# Designing a Minibinder for Ribosome-Binding Factor A

The target was bacterial ribosome-binding factor A.

Target sequence: MDNKNRPFKRKDRVSELIWHELGTLILREVEFENAIVTITKVELSDKLDFVKIFVSILPESQEEEALRVLNTRRPYLQSMLLRKINIRPMPTLDFRIDRGTLNAAGVERALLEK

Starting binder sequence: DEEEEKRLEFFRQIAYNIFMAIFLILPKKKRKKFVKVLFKLLDSKDEKEYEKLKKLVKRKQAKKMLAHAYQIIKNHDIDTKEMKEELEKAEKQ

The two are predicted to dock like this:
Amino acid sequence: MDNKNRPFKRKDRVSELIWHELGTLILREVEFENAIVTITKVELSDKLDFVKIFVSILPESQEEEALRVLNTRRPYLQSMLLRKINIRPMPTLDFRIDRGTLNAAGVERALLEK
Amino acid sequence: DEEEEKRLEFFRQIAYNIFMAIFLILPKKKRKKFVKVLFKLLDSKDEKEYEKLKKLVKRKQAKKMLAHAYQIIKNHDIDTKEMKEELEKAEKQ
Repeated sequence: MDNKNRPFKRKDRVSELIWHELGTLILREVEFENAIVTITKVELSDKLDFVKIFVSILPESQEEEALRVLNTRRPYLQSMLLRKINIRPMPTLDFRIDRGTLNAAGVERALLEK
Repeated sequence: DEEEEKRLEFFRQIAYNIFMAIFLILPKKKRKKFVKVLFKLLDSKDEKEYEKLKKLVKRKQAKKMLAHAYQIIKNHDIDTKEMKEELEKAEKQ
């Protein structure tokens, strides 16, 4: 009798699907007037009830506004994501700033000034 | 060093996410051309190829993200092998 504790890693597949589908939804459906917003990491909880969506927002001065826009759109984004992925129950989206980008943010700011 | 490697991985991730998101919003008919021109851009970093990609993309937000991704690949020596493999696989589906 085999040990059946690890036949499949559903969490990794679901995170990848969320990453791709949410990225396209945000790109199509959300307007950021003064910021560039990119999903950098998707972390699904072990129970599949929450998903952390880490975003890079440039410039840094627009982080609060861009997060506000994302959170305002969250119910819509969550509804559309459910229609595309059809995972029940749908994990609750939890938007977070990716803070591991200090040096990257400095470089990108210089690039954008051109 | 470890800090520089983390920086390059962050930029690689951003560039890949941008290119894939744009690819996925494109009509099926445009996807093959997008991938073809993108691979030329990744290899040469030629502004001519970037301008061709821009013409395939209609949405203002996507054009802004494309410009950002182009600046990333111009200014950082990121490894593009895995993103080419993933994009080629996605195009053939």

All structures and binding changes described here were predicted by a computational model, not measured.

## The binder's first and fourth helices

In the model, F10L/F11Y appeared to leave the binder worse at binding the target. In the binder's first helix, F10 had rested against target T101 and A104, and F11 against target V107 and E108. The mutant could not be placed reliably. A smaller side chain at 10 or an added hydroxyl at 11 may have spoiled the fit, but their effects could not be separated.

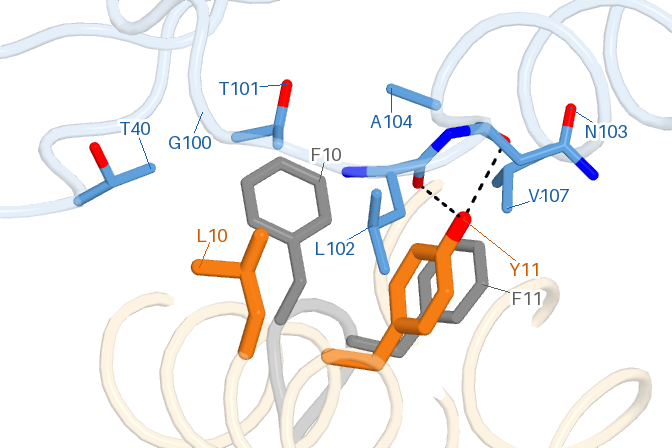
F10L/F11Y near target T101, A104 and V107, with old side chains in gray, new ones in orange and target residues in blue. In every panel, a dashed line is a polar contact in that particular model; some don't hold up in repeat predictions, and the text doesn't count them.

Consider I25V, which was predicted to leave binding about the same. Farther along that helix, valine kept isoleucine's contacts with target T24, L27 and R28, although the backbone hydrogen bond to R28 disappeared. Isoleucine's extra carbon seemed dispensable, and the starting binder remained the best design so far.

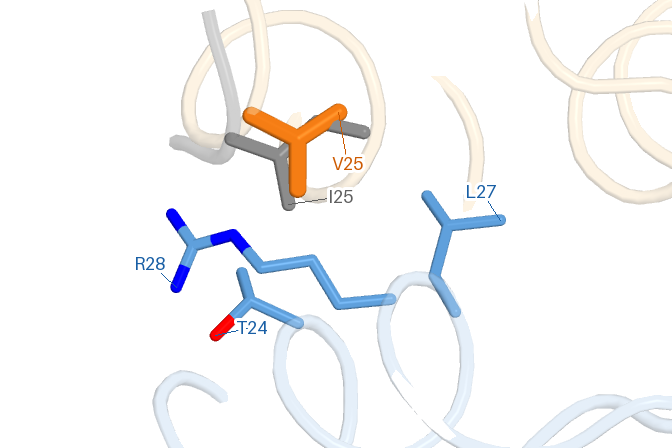
I25V with target T24, L27 and R28.

Predicted binding dropped with A62L. Alanine, in the binder's fourth helix, had touched target L27, and with leucine the model found no dependable arrangement of the complex. The larger side chain may have crowded a place where the two proteins approached closely.

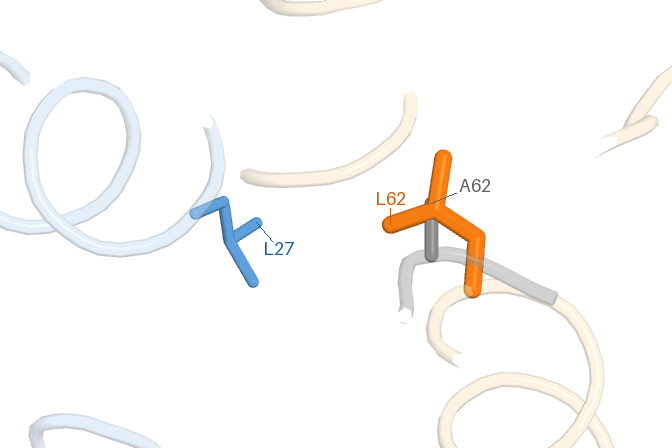
A62L beside target L27.

When introduced into the binder, I25T/K64R had little effect on computed binding. Threonine stayed against target T24 and L27 but lost touch with R28. In the binder's fourth helix, arginine kept lysine's hydrogen bond to the backbone of target F32 and added a salt bridge with target E31. Binder Q61 and H76 also gained hydrogen bonds. Gains may have offset losses, and neither substitution was kept.

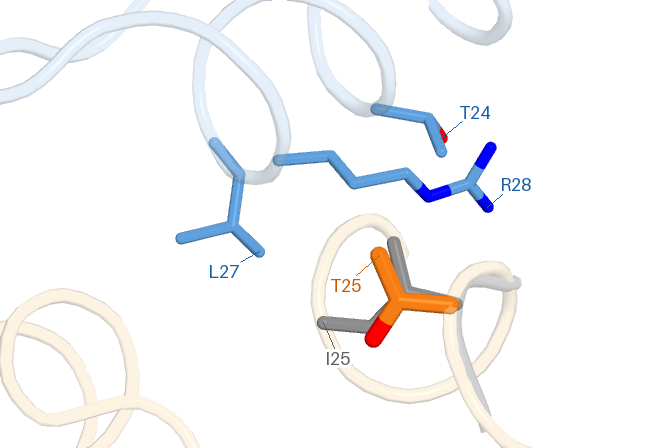
The I25T substitution with target T24, L27 and R28.

## Around target W19 and H20

Given N17S, the binder was expected to bind the target far better. Asparagine, in the binder's first helix, had lain against target W19 and hydrogen-bonded to the backbone of I39, in a target strand. Serine did both and also hydrogen-bonded to W19. Binder Y16 gained a hydrogen bond to target H20, and binder F10 reached target S56 and D98, while binder I25 left target T24. The shorter polar side chain plausibly let the helix settle more snugly. This mutant became the best design so far.

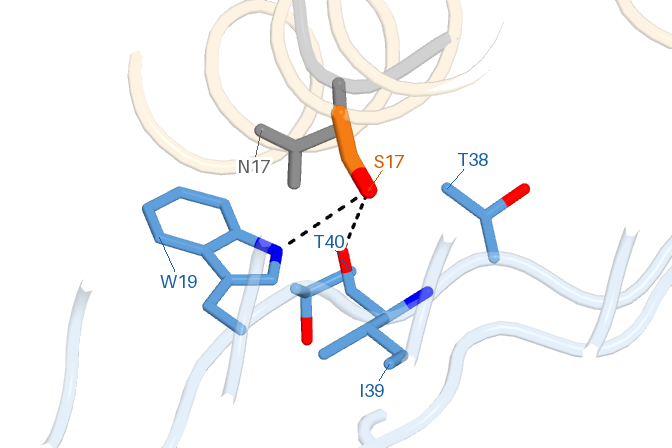
N17S among target W19, T38, I39 and T40.

The model's verdict on M20K was much weaker binding. Binder M20, about a turn beyond S17, had leaned on target H20, and the lysine mutant had no trustworthy docked structure. Both side chains are long and flexible, so the likely difficulty was bringing a charge into a contact that suited a nonpolar group.

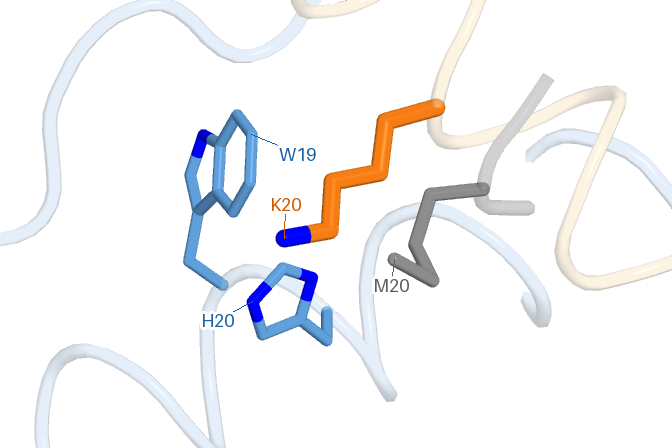
M20K near target W19 and H20.

## The target loop around F32

I25V/K64S appeared in the model to leave the binder far worse at binding. Valine touched target T24, L27 and R28, where isoleucine had by then touched only L27. Lysine had grazed target F32, E33 and I36, whereas serine met only I36, and binder F10 lost target S56. Since I25V alone had been neutral, suspicion fell on the shortened side chain at 64, although that earlier comparison preceded N17S. The contacts did not explain so large a decline.

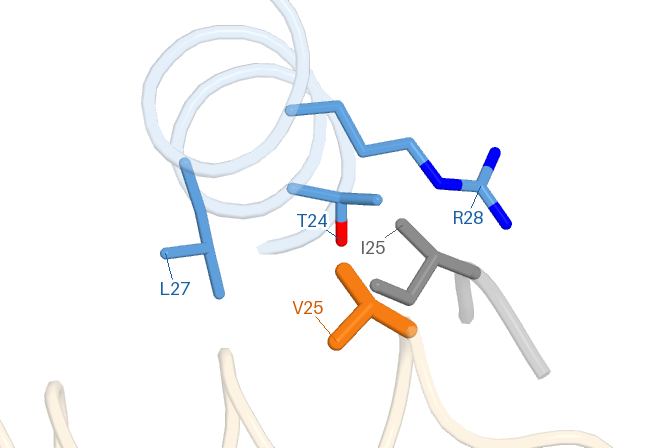
The I25V substitution with target T24, L27 and R28.

K64R/H76F, in turn, was predicted to improve binding. Arginine replaced lysine's glancing contacts with a hydrogen bond to the backbone of target F32. In a binder loop, phenylalanine settled against target V107, where histidine had made no lasting contact. Binder Q61 also gained hydrogen bonds to the backbone of target L27, V30 and F32. Arginine is well suited to backbone carbonyls and phenylalanine to nonpolar surfaces, so either could have helped. Both were carried forward in the best design so far.

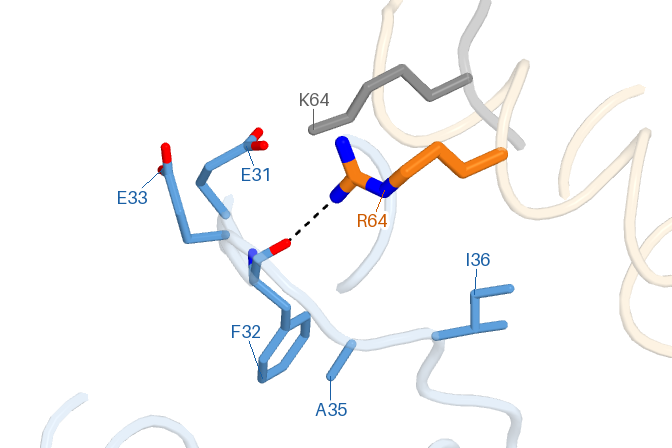
The K64R substitution beside target E31, F32, E33, A35 and I36.

## The middle of the binding face

Computed binding fell sharply with Q13Y. Glutamine, in the binder's first helix, had only brushed target T40, yet the tyrosine mutant could not be docked with any certainty. A light contact did not guarantee spare room, and the rigid ring may have been too bulky.

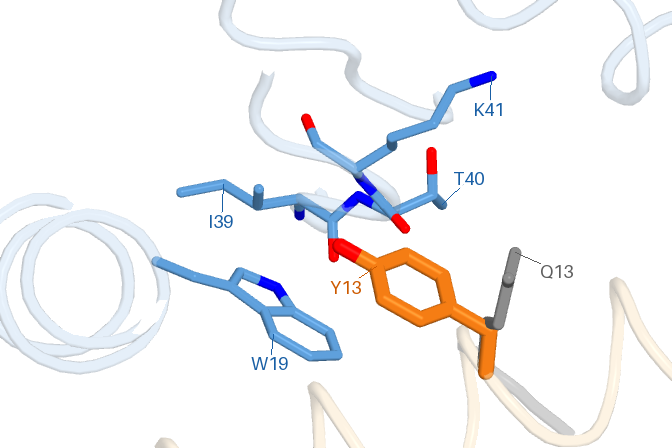
Q13Y near target W19, I39, T40 and K41, with the mutant laid onto the earlier design's pose.

Introducing Y16F/S17N severely impaired modelled binding. Phenylalanine still met target W19 but lacked the hydroxyl for tyrosine's hydrogen bond to target H20. Asparagine retained the contacts with target W19 and the I39 backbone. Elsewhere, binder M20 lost target H20 and binder F10 lost target D98. Undoing N17S probably accounted for some of the decline, leaving the hydroxyl's own worth uncertain.

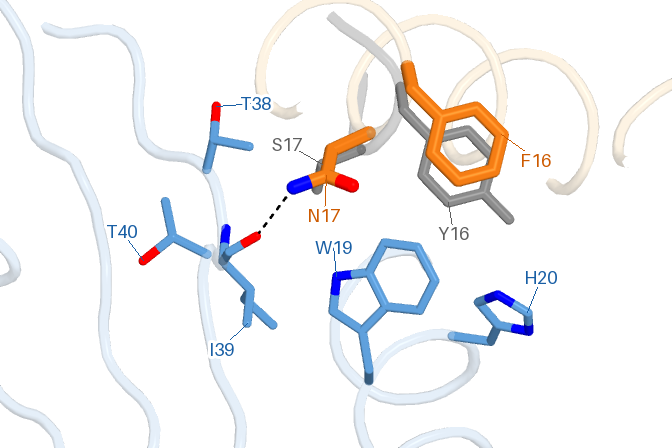
Y16F/S17N with target W19, H20, T38, I39 and T40.

With I22L, the binder was expected to bind much as before. Both isomers, in the binder's first helix, only skimmed target L27, so moving the branch point probably changed little that the target encountered. Isoleucine stayed.

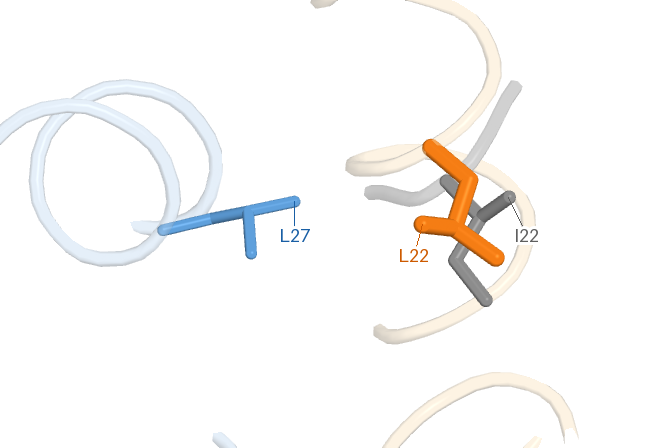
I22L near target L27.

For F10R/S17N, the prediction was a steep loss of binding. Binder F10 had lain against target D98, G100 and A104, and binder S17 had engaged target W19 and the I39 backbone. The mutant yielded no reliable complex. Although arginine might in principle pair with D98, it replaced a flat nonpolar ring with a flexible charged chain. The simultaneous return to asparagine prevented a separate judgment of F10R.

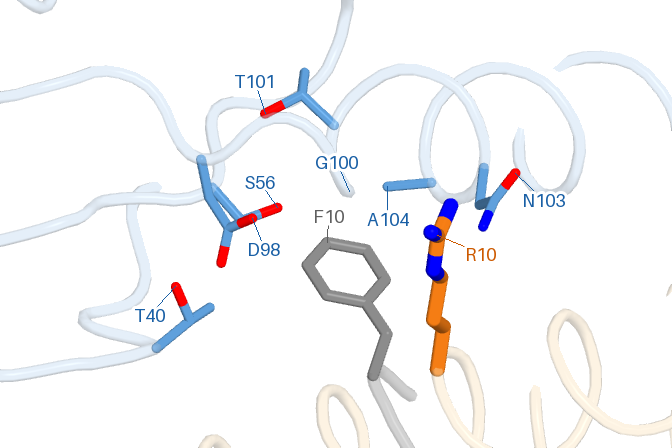
The F10R substitution among target S56, D98, G100, T101 and A104.

In the model, M20E/A62E left the binder much worse at binding, and its position on the target shifted. Glutamate at 20 made no lasting contact in place of methionine's with target H20, while glutamate at 62 met target L102 instead of L27. Binder I14 lost target T38, binder Y16 its hydrogen bond to target H20, and binder S17 its packing against target W19. Together with M20K and A62L, this suggested that 20 disfavored charge and 62 disfavored bulk, although neither glutamate was tested alone.

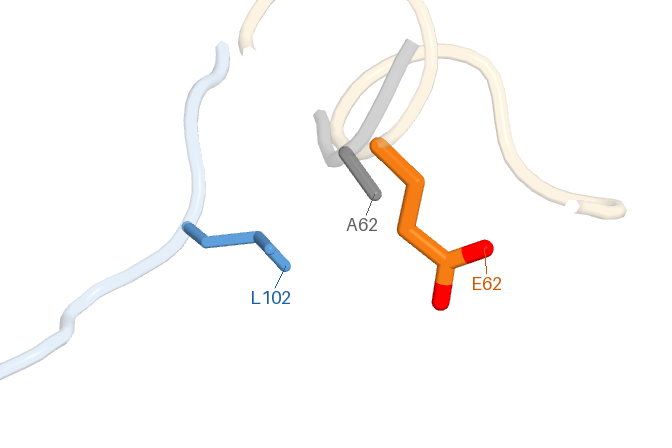
The A62E substitution beside target L102, with the old binder laid onto the new pose.

## The flanks of the interface

Consider I22T/Q71K, which was predicted to weaken binding. Threonine grazed target L27 just as isoleucine had. In the binder's fourth helix, glutamine had lightly touched target L111 and K114, and lysine lightly touched L111 and L112. These small changes did not explain the result. Poorer packing within the binder at 22, or repulsion from target K114, remained possibilities.

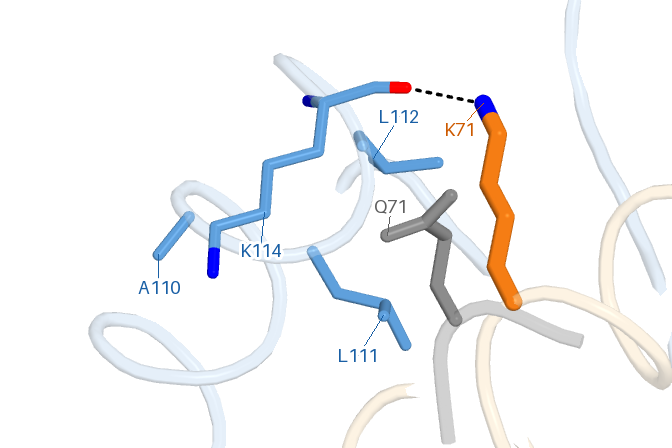
The Q71K substitution near target A110, L111, L112 and K114.

Predicted binding rose with I25D. Isoleucine had rested against target L27 and R28, whereas aspartate kept the L27 contact and formed a salt bridge with R28. The backbones of binder A21 and L24 gained hydrogen bonds to target T24 and R28, respectively, though binder M65 lost target L27. Valine and threonine had brought no gain here, so the complementary charge was the likely advantage. This mutant became the best design so far.

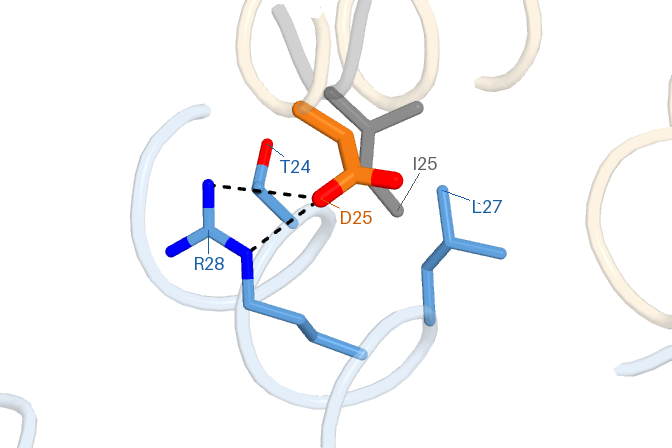
I25D with target T24, L27 and R28.

When introduced into this binder, R64F greatly impaired computed binding. Arginine had hydrogen-bonded to the backbone of target F32 and A35, which a phenyl ring cannot do, and phenylalanine merely brushed target I36. More distant contacts also vanished, including the hydrogen bond between binder Y16 and target H20. As with the serine mutant, the result suggested that this loop favored a long side chain able to donate hydrogen bonds.

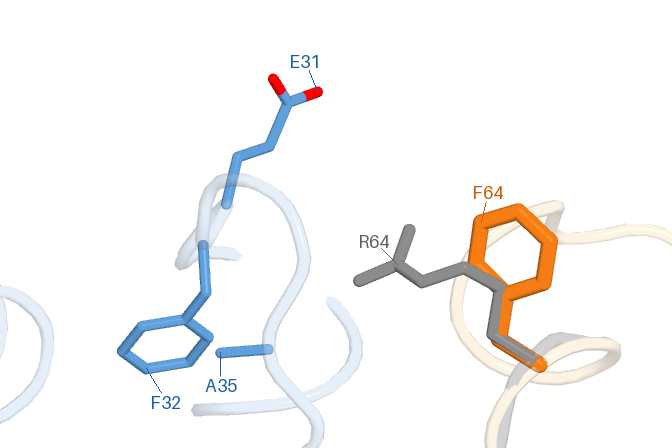
R64F beside target E31, F32 and A35.

## Against the target's strands

Given I14Q, the binder was expected to bind less well. Isoleucine, in the binder's first helix, had covered target T38 and S56. Glutamine still touched T38 and hydrogen-bonded to S56, but the neighboring contacts rearranged, with binder K6 losing target T101 and binder R7 losing target A104. The new hydrogen bond apparently did not repay the loss of nonpolar packing and the cost of taking an amide out of water.

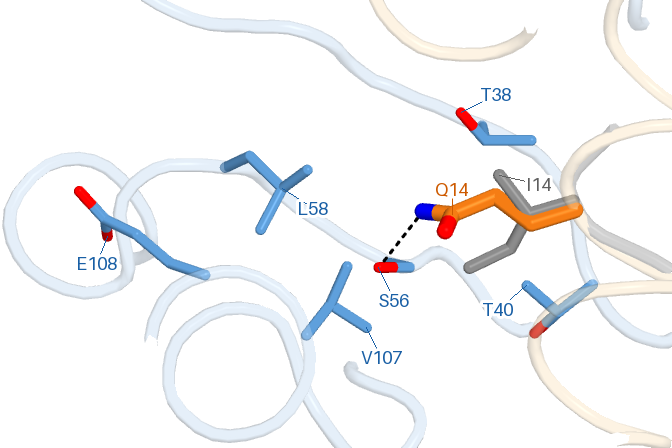
I14Q among target T38, T40, S56 and L58.

The computed verdict on Q13M was essentially unchanged binding. Glutamine had skimmed target W19, I39 and T40, while methionine pressed more fully against W19. Binder M65 regained target L27, but binder R7 lost target A104 and binder F76 lost target L111. A flexible side chain seemed to fit where tyrosine had not, but it offered no net gain and was not kept.

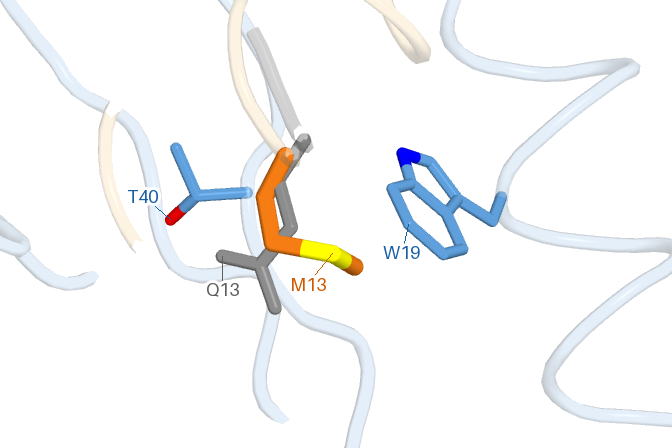
Q13M near target W19 and T40.

## What the target favors

The best design overall carried N17S, I25D, K64R and H76F. It was predicted to bind far better than the starting binder, and its interface was modelled with confidence.

Final binder sequence: DEEEEKRLEFFRQIAYSIFMAIFLDLPKKKRKKFVKVLFKLLDSKDEKEYEKLKKLVKRKQAKRMLAHAYQIIKNFDIDTKEMKEELEKAEKQ

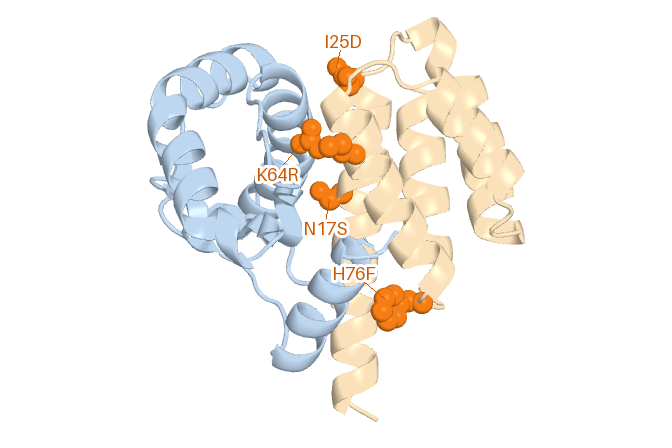
The final complex, with the target in pale blue, the binder in pale orange and side chains that differ from the start as orange spheres.

The predictions favored a first helix with nonpolar side chains at binder positions 10, 11, 14 and 20. F10 and F11 covered the target surface from D98 to E108, although they were never changed singly, while I14 met target T38 and S56 and M20 met target H20. Among these, binder position 17 favored a small polar serine, whose introduction gave the largest predicted gain and which hydrogen-bonded to target W19 and the I39 backbone. The neighboring binder Y16 supplied a hydrogen bond to target H20.

Toward the other end of the interface, the model favored aspartate at binder position 25 opposite target R28, and a small alanine at 62 against target L27. Binder Q61 and R64 offered long polar side chains to the target backbone between L27 and A35. Binder H68 hydrogen-bonded to target E108, and binder F76 covered target V107 and L111, though the benefit of F76 was never separated from that of R64.

The predictions argued against charge at binder position 20, a polar amide at 14, a return to asparagine at 17, bulk at 62, a large ring at 13, and a short or aromatic side chain at 64. Methionine at 13 and leucine at 22 were tolerated without predicted benefit. Added contacts alone were a poor guide, and the model favored side chains that matched their target partners in both size and chemistry.